Designing a minibinder against PAI 1

A proline in a surface helix marks this site on the target, the protease synthase and sporulation negative regulatory protein PAI 1 from Actinomycetaceae. Small nonpolar side chains surround it, with charged ones farther out.

Target sequence: MEIRPAQLTDAPALVVLSRETFTETFGAGYPPQDLAAFLETAYTVADYSQQINDPSSGVWVLADGDDLCGYVTAGRCKLPSKLVQPEDGEIKRLYLLQKYQRRGWGTKLFETALNWLIDTNHPVLWLGVWSENFDAQKLYQRYGFDYADEYQFQVGESRDREFIYRRIVA

Starting binder, 74 residues: MKEQVGSLLKYSYRREENPIKKQQFEELLEENPILSEKELKERIQQFIKEQEEKGGKMTPPVIMFIKVVKQVIQ

Co-folded model of the target and the binder:
Amino acid sequence: MEIRPAQLTDAPALVVLSRETFTETFGAGYPPQDLAAFLETAYTVADYSQQINDPSSGVWVLADGDDLCGYVTAGRCKLPSKLVQPEDGEIKRLYLLQKYQRRGWGTKLFETALNWLIDTNHPVLWLGVWSENFDAQKLYQRYGFDYADEYQFQVGESRDREFIYRRIVA
Amino acid sequence: MKEQVGSLLKYSYRREENPIKKQQFEELLEENPILSEKELKERIQQFIKEQEEKGGKMTPPVIMFIKVVKQVIQ
């Protein structure tokens, strides 16, 4: 198994992986109709292809041969906080299939995106995290991220609190 | 187009546990490098039609393949 940059040929499988990992992580918490509505628009081949081709975006996969087991995305920050500046970076998505969790791969994916954002000269780094995801919040705090803001994340007609964390790069 | 369809087929094949559906993905994988882009698009459209018209149980990998491949072959 290896972590590598995504290729354009990965984009369709990334859509499937994104739907699978979101459903595994959050699916039981939403009415099925809200989950279905969210999944129909959240992940597209066109959007992943654009991110993979954009040098200002980073997309990485955890691969076992041709099989994709997890992924991370990063780029310019688009979180809805007035504190965000145009040059700031964001770790946007970080997901693993459940069978690959708790083996250190999540941390390795996170570090891959984090180091890339630092190396591409983003003065402040941002991420969003579900307010009830305490394990992820503890991980981010260990890497120097602190709570800065929050907003409501929408899944169909459902709303959840998403915390916005930031780290000022020294 | 053919490289993205090929990668999606490999992904779907490995996740498929139904032996009939797995063989159908394998056949598509064997045809992918042989067919032109036009021929492959038509072959995928025929596969989709067969799955939807049979009324038989589609497996989760087949359902997902169909949803995503439609975005690729447009």

The proline is target P12, and the binder meets it with helices 1 and 4. Helix 1 also reaches the target's acidic E20, D66 and D67, while helix 4 passes target R19 and V45. Every structure and outcome here is a computed prediction, untested by experiment. Each design is made from, and compared with, the best one so far, called the reference. Substitutions always refer to the binder.

1. L8W/K67Q replaces a leucine that rests against target P12 and a lysine close to the like charge of target R19. Probably, the pair leaves the binder holding the target far less tightly. No reliable binding arrangement emerges. Tryptophan may be too bulky beside the proline, but this design cannot separate the two substitutions.

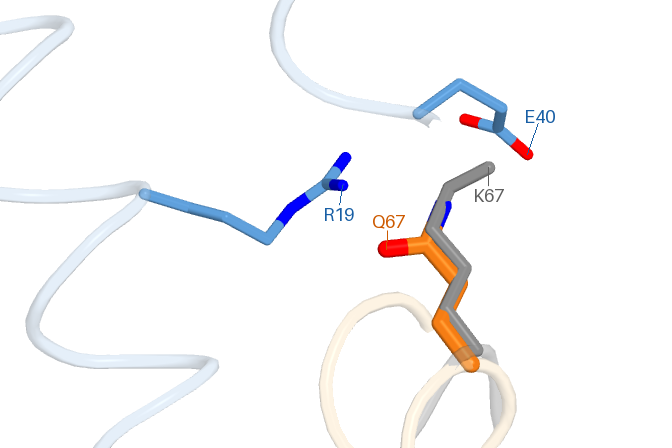
K67Q is overlaid on the reference pose near target R19 and E40, with the old side chain gray, the new one orange and target residues blue. Throughout, dashed lines are the polar contacts of just the one model drawn; some don't hold up in repeat predictions, and the text doesn't count them.

2. L8M alone changes the leucine that touches target P12. It is expected to weaken binding greatly, and the binder can no longer be placed with confidence. Methionine is nonpolar and similar in size, so leucine's branched shape may be what matters.

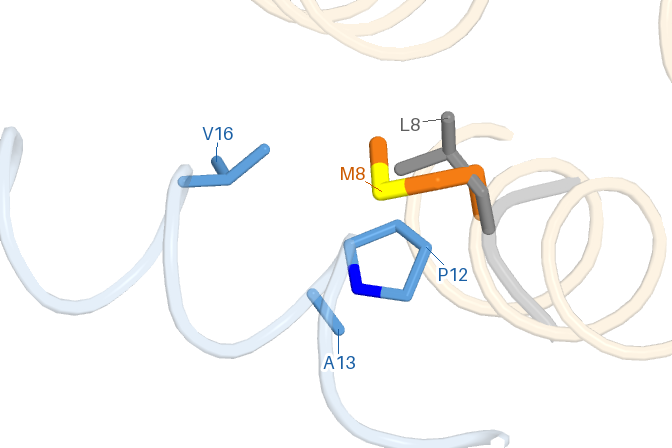
L8M is overlaid on the reference pose beside target P12, A13 and V16.

3. Q4F/S7Q alters binder Q4, which hydrogen-bonds to the backbone of target L8 and touches P12, and binder S7, which lies against target T9. The variant is predicted to bind far less tightly than the reference. Its contacts are uncertain. Phenylalanine cannot supply the hydrogen bond, though the larger residue at position 7 could also contribute.

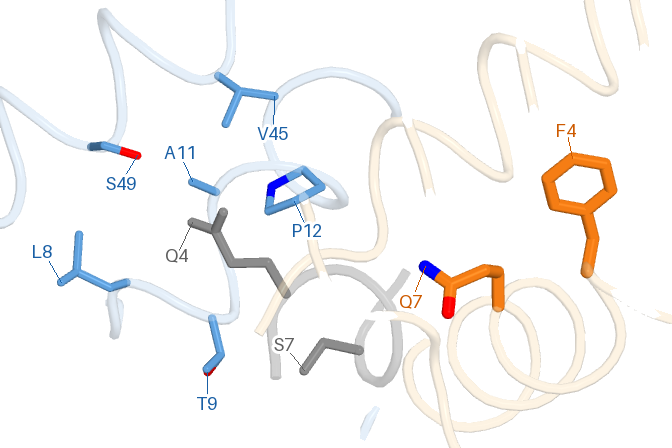
Q4F/S7Q is overlaid on the reference pose near target L8, T9 and P12.

4. Q4D changes only the glutamine that meets target L8 and P12. Probably, it leaves the binder much more weakly attached. No dependable pose results. Aspartate is shorter and, when charged, cannot donate a hydrogen bond, so both replacements at this position may miss glutamine's amide.

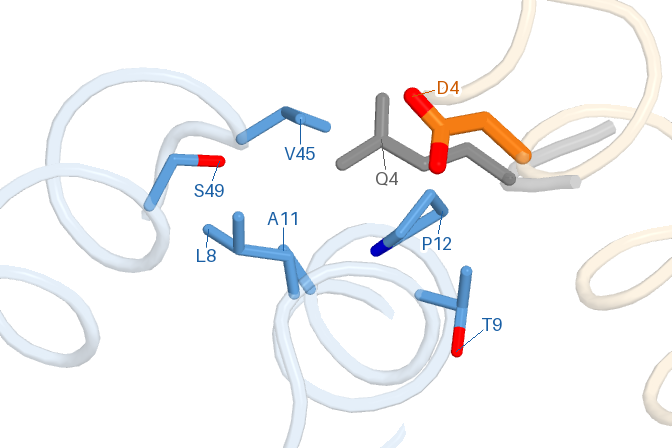
Q4D is shown with target L8, T9, P12 and V45.

5. L8V shortens the side chain that sits against target P12. This is expected to weaken binding sharply, and the binder's placement becomes uncertain. Valine may fall short of the proline, and its branching next to the backbone suits a helix less well.

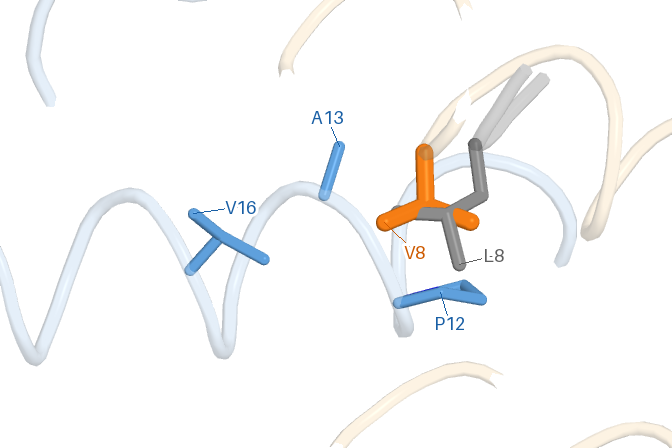
L8V is shown beside target P12, A13 and V16.

6. K10A removes a lysine that lies against target D66 and forms a salt bridge with it. The modelled complex is less tightly bound than the reference. Alanine makes no lasting contact with the target, which suggests that the charge pair is useful.

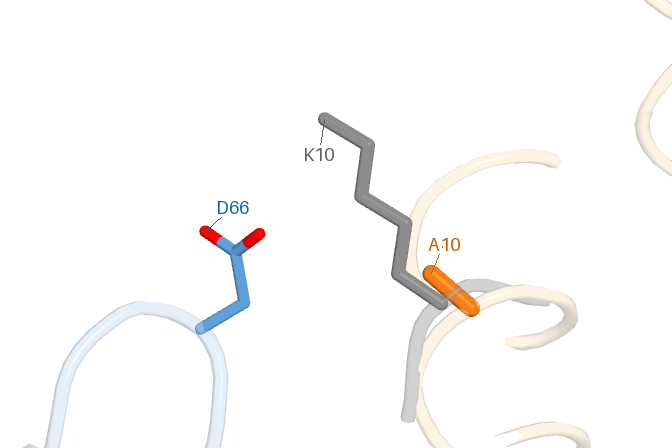
K10A is shown with target D66.

7. M64Q replaces a methionine that touches target V16 and R19. Probably, it leaves the binder gripping the target more tightly. Glutamine keeps the V16 contact and hydrogen-bonds to R19. It plausibly suits this boundary between nonpolar and charged surface, offering carbon atoms to the valine and an amide oxygen to the arginine. This design becomes the reference.

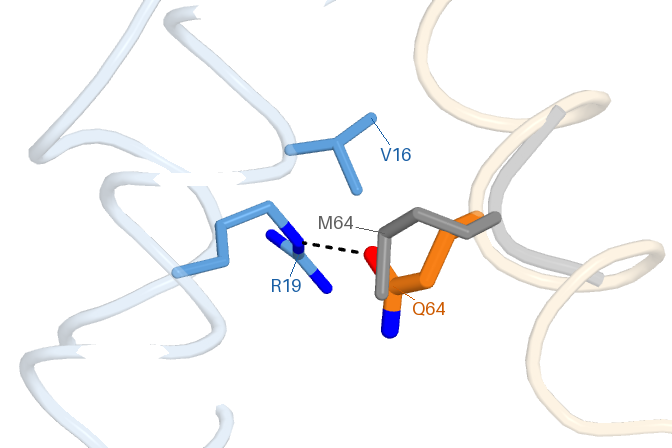
M64Q is shown with target V16 and R19.

8. Y11R/Q64F changes binder Y11, which touches target A13, V16 and L68 and hydrogen-bonds to E20, along with the glutamine at target V16 and R19. The pair is expected to weaken binding greatly. No trustworthy pose remains. Losing tyrosine's ring, losing the hydrogen bond to R19, or both could be responsible.

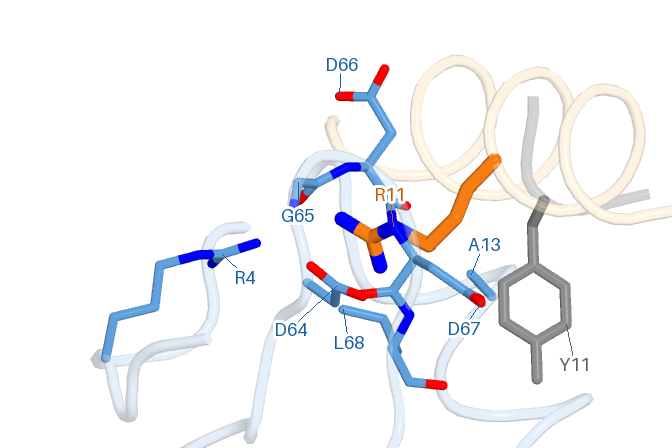
Y11R is overlaid on the reference pose near target A13, D66, D67 and L68.

9. R14Y/R15K replaces two arginines. In the reference, binder R14 leans on target D67, and binder R15 forms salt bridges with target E20 and D67. The variant is predicted to bind far less tightly, and its contacts cannot be assigned. Tyrosine removes a positive charge near an acidic patch, and lysine may bridge the acids less well than arginine, but neither effect is isolated.

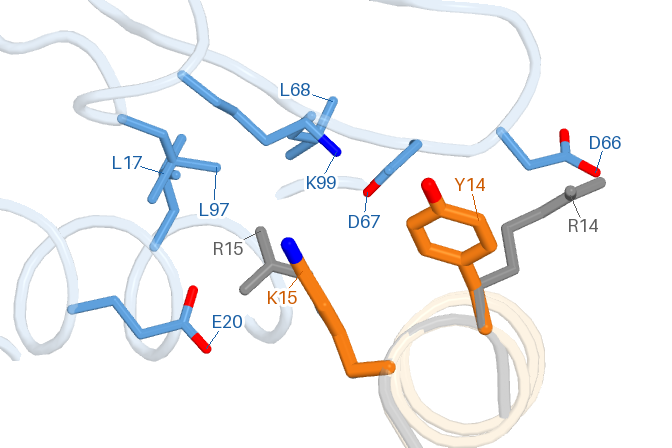
R14Y/R15K is overlaid on the reference pose near target E20, D66, D67 and L68.

10. L8F puts an aromatic ring in place of the leucine on target P12. Probably, it leaves binding far weaker. The binder finds no convincing position. Since smaller, larger and similarly sized nonpolar residues all fare poorly, a close shape match seems necessary.

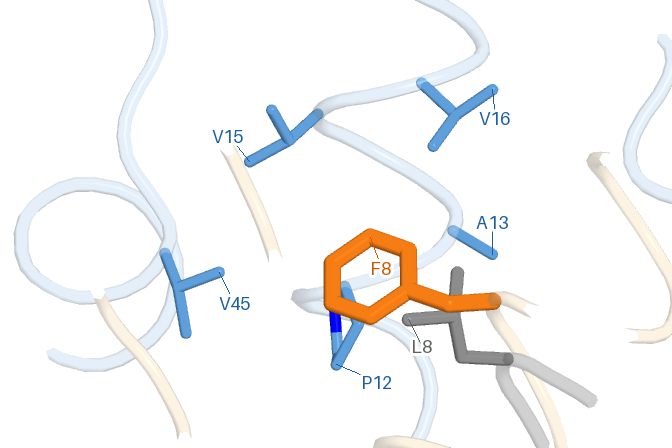
L8F is shown with target P12, A13, V15, V16 and V45.

11. E26K reverses a charge on binder helix 2, at a position with no persistent target contact. It is expected to leave binding about as it is. The lysine makes no steady contact either, which likely explains the indifference. The reference keeps E26.

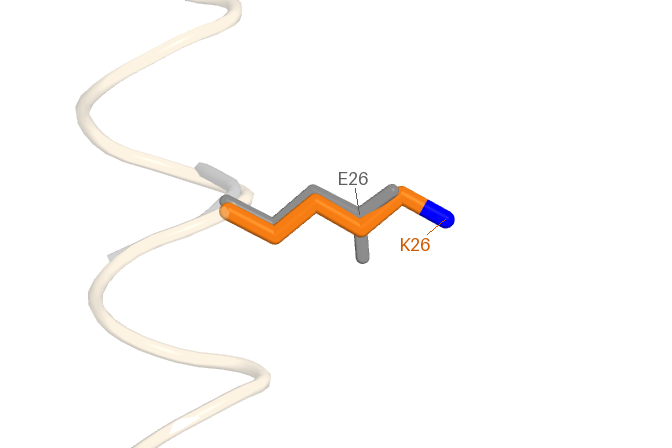
E26K is shown with no target residue close enough to draw.

12. V72W enlarges a valine that nestles against target P12 and V45. The computed complex is far less tightly bound than the reference, with no well-defined arrangement. The space between these target residues may be too small for tryptophan.

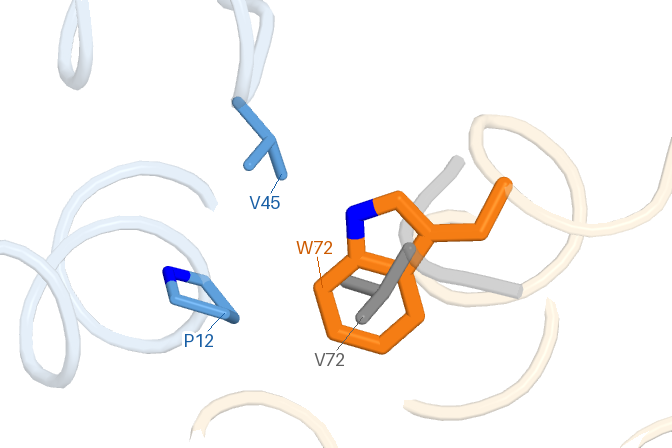
V72W is shown with target P12 and V45.

13. Q64D/Q71Y replaces the glutamine at target V16 and R19, together with binder Q71, which touches target V45 and hydrogen-bonds to its backbone. Probably, the pair loosens binding greatly. Without a credible pose, it is unknown whether aspartate pairs with R19. Either its shorter reach or the loss of the Q71 amide could be the cause.

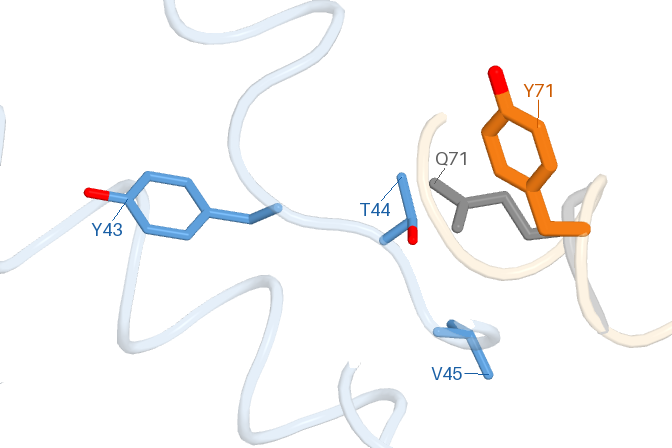
Q71Y is overlaid on the reference pose near target Y43, T44 and V45.

14. R14K/K67S changes the arginine against target D67 and a lysine that, in the reference, forms a salt bridge with target E40 while sitting near the positive R19. The pair is expected to improve binding. Binder K14 keeps the D67 contact, and S67 gives up the salt bridge but hydrogen-bonds to R19. Elsewhere, binder Y11 gains packing against target L17 and E20, while binder S7 loses its packing against target T9. Trading repulsion for a hydrogen bond is a plausible explanation, although neither substitution is tested alone. Both carry forward into the new reference.

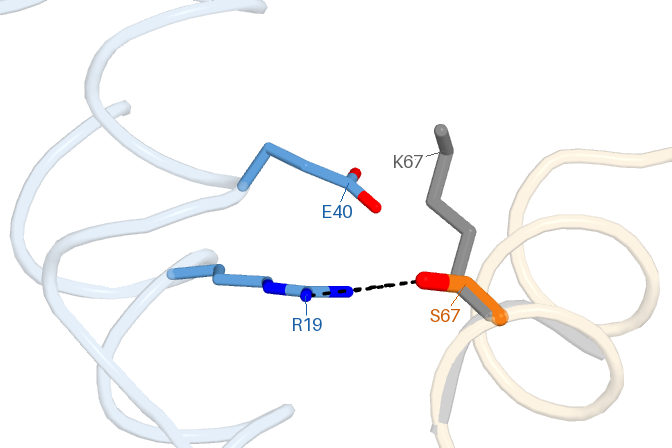
K67S is shown with target R19 and E40.

15. E3Q/L8Q replaces the glutamate touching target T9 and the leucine on target P12. The variant is predicted to bind far less tightly than the reference, and its placement is unreliable. A polar amide beside the proline is a likely culprit, given the other results at binder position 8, but E3Q may share the responsibility.

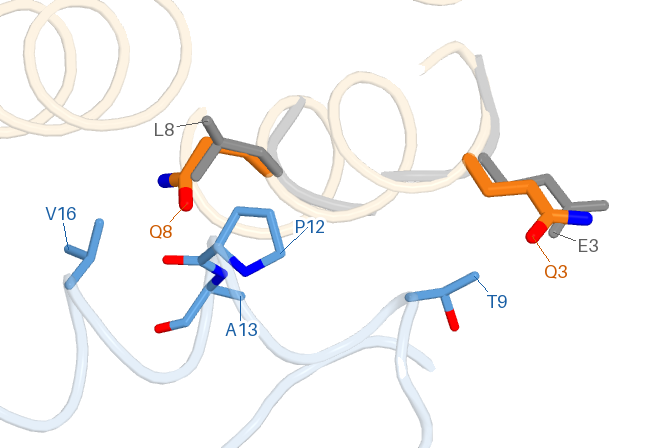
E3Q/L8Q is overlaid on the reference pose near target T9, P12, A13 and V16.

The best design overall is design 14, which carries R14K/M64Q/K67S. It is predicted to bind far better than the starting binder, and its interface is modelled with confidence.

Final sequence: MKEQVGSLLKYSYKREENPIKKQQFEELLEENPILSEKELKERIQQFIKEQEEKGGKMTPPVIQFISVVKQVIQ

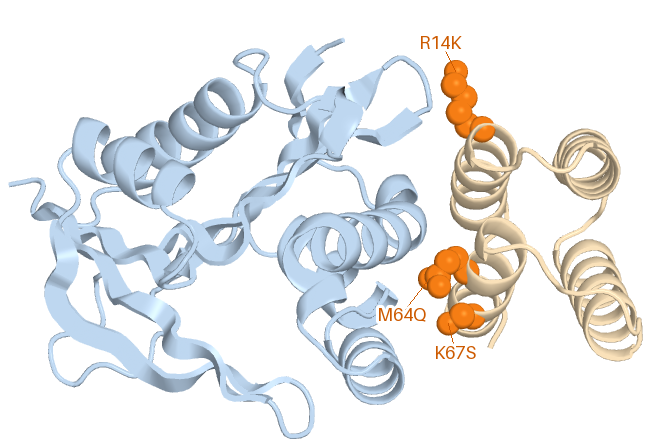
The final complex shows the target in pale blue and the binder in pale orange, with the R14K/M64Q/K67S side chains as orange spheres.

The predictions favor a closely fitted nonpolar center, with binder L8, V68 and V72 around target P12. Leucine is preferred to every replacement tried at position 8, and valine to tryptophan at 72, while V68 is untested. Beside this center, binder Q4 and Q71 hydrogen-bond to the target backbone at L8 and V45, and binder Y11 covers nonpolar surface while bonding to target E20. The case for Y11 and Q71 rests on their contacts and on paired substitutions.

At the charged edges, the predictions favor positive side chains at binder positions 10, 14 and 15, facing target D66, D67 and E20. Opposite target R19, they favor neutral hydrogen-bonding residues: glutamine at 64 and, with less direct evidence, serine at 67. The changes to avoid are adding bulk or altering side-chain shape around the proline, removing the amide of binder Q4, giving up the salt bridge to target D66 and, more tentatively, placing a positive charge beside target R19.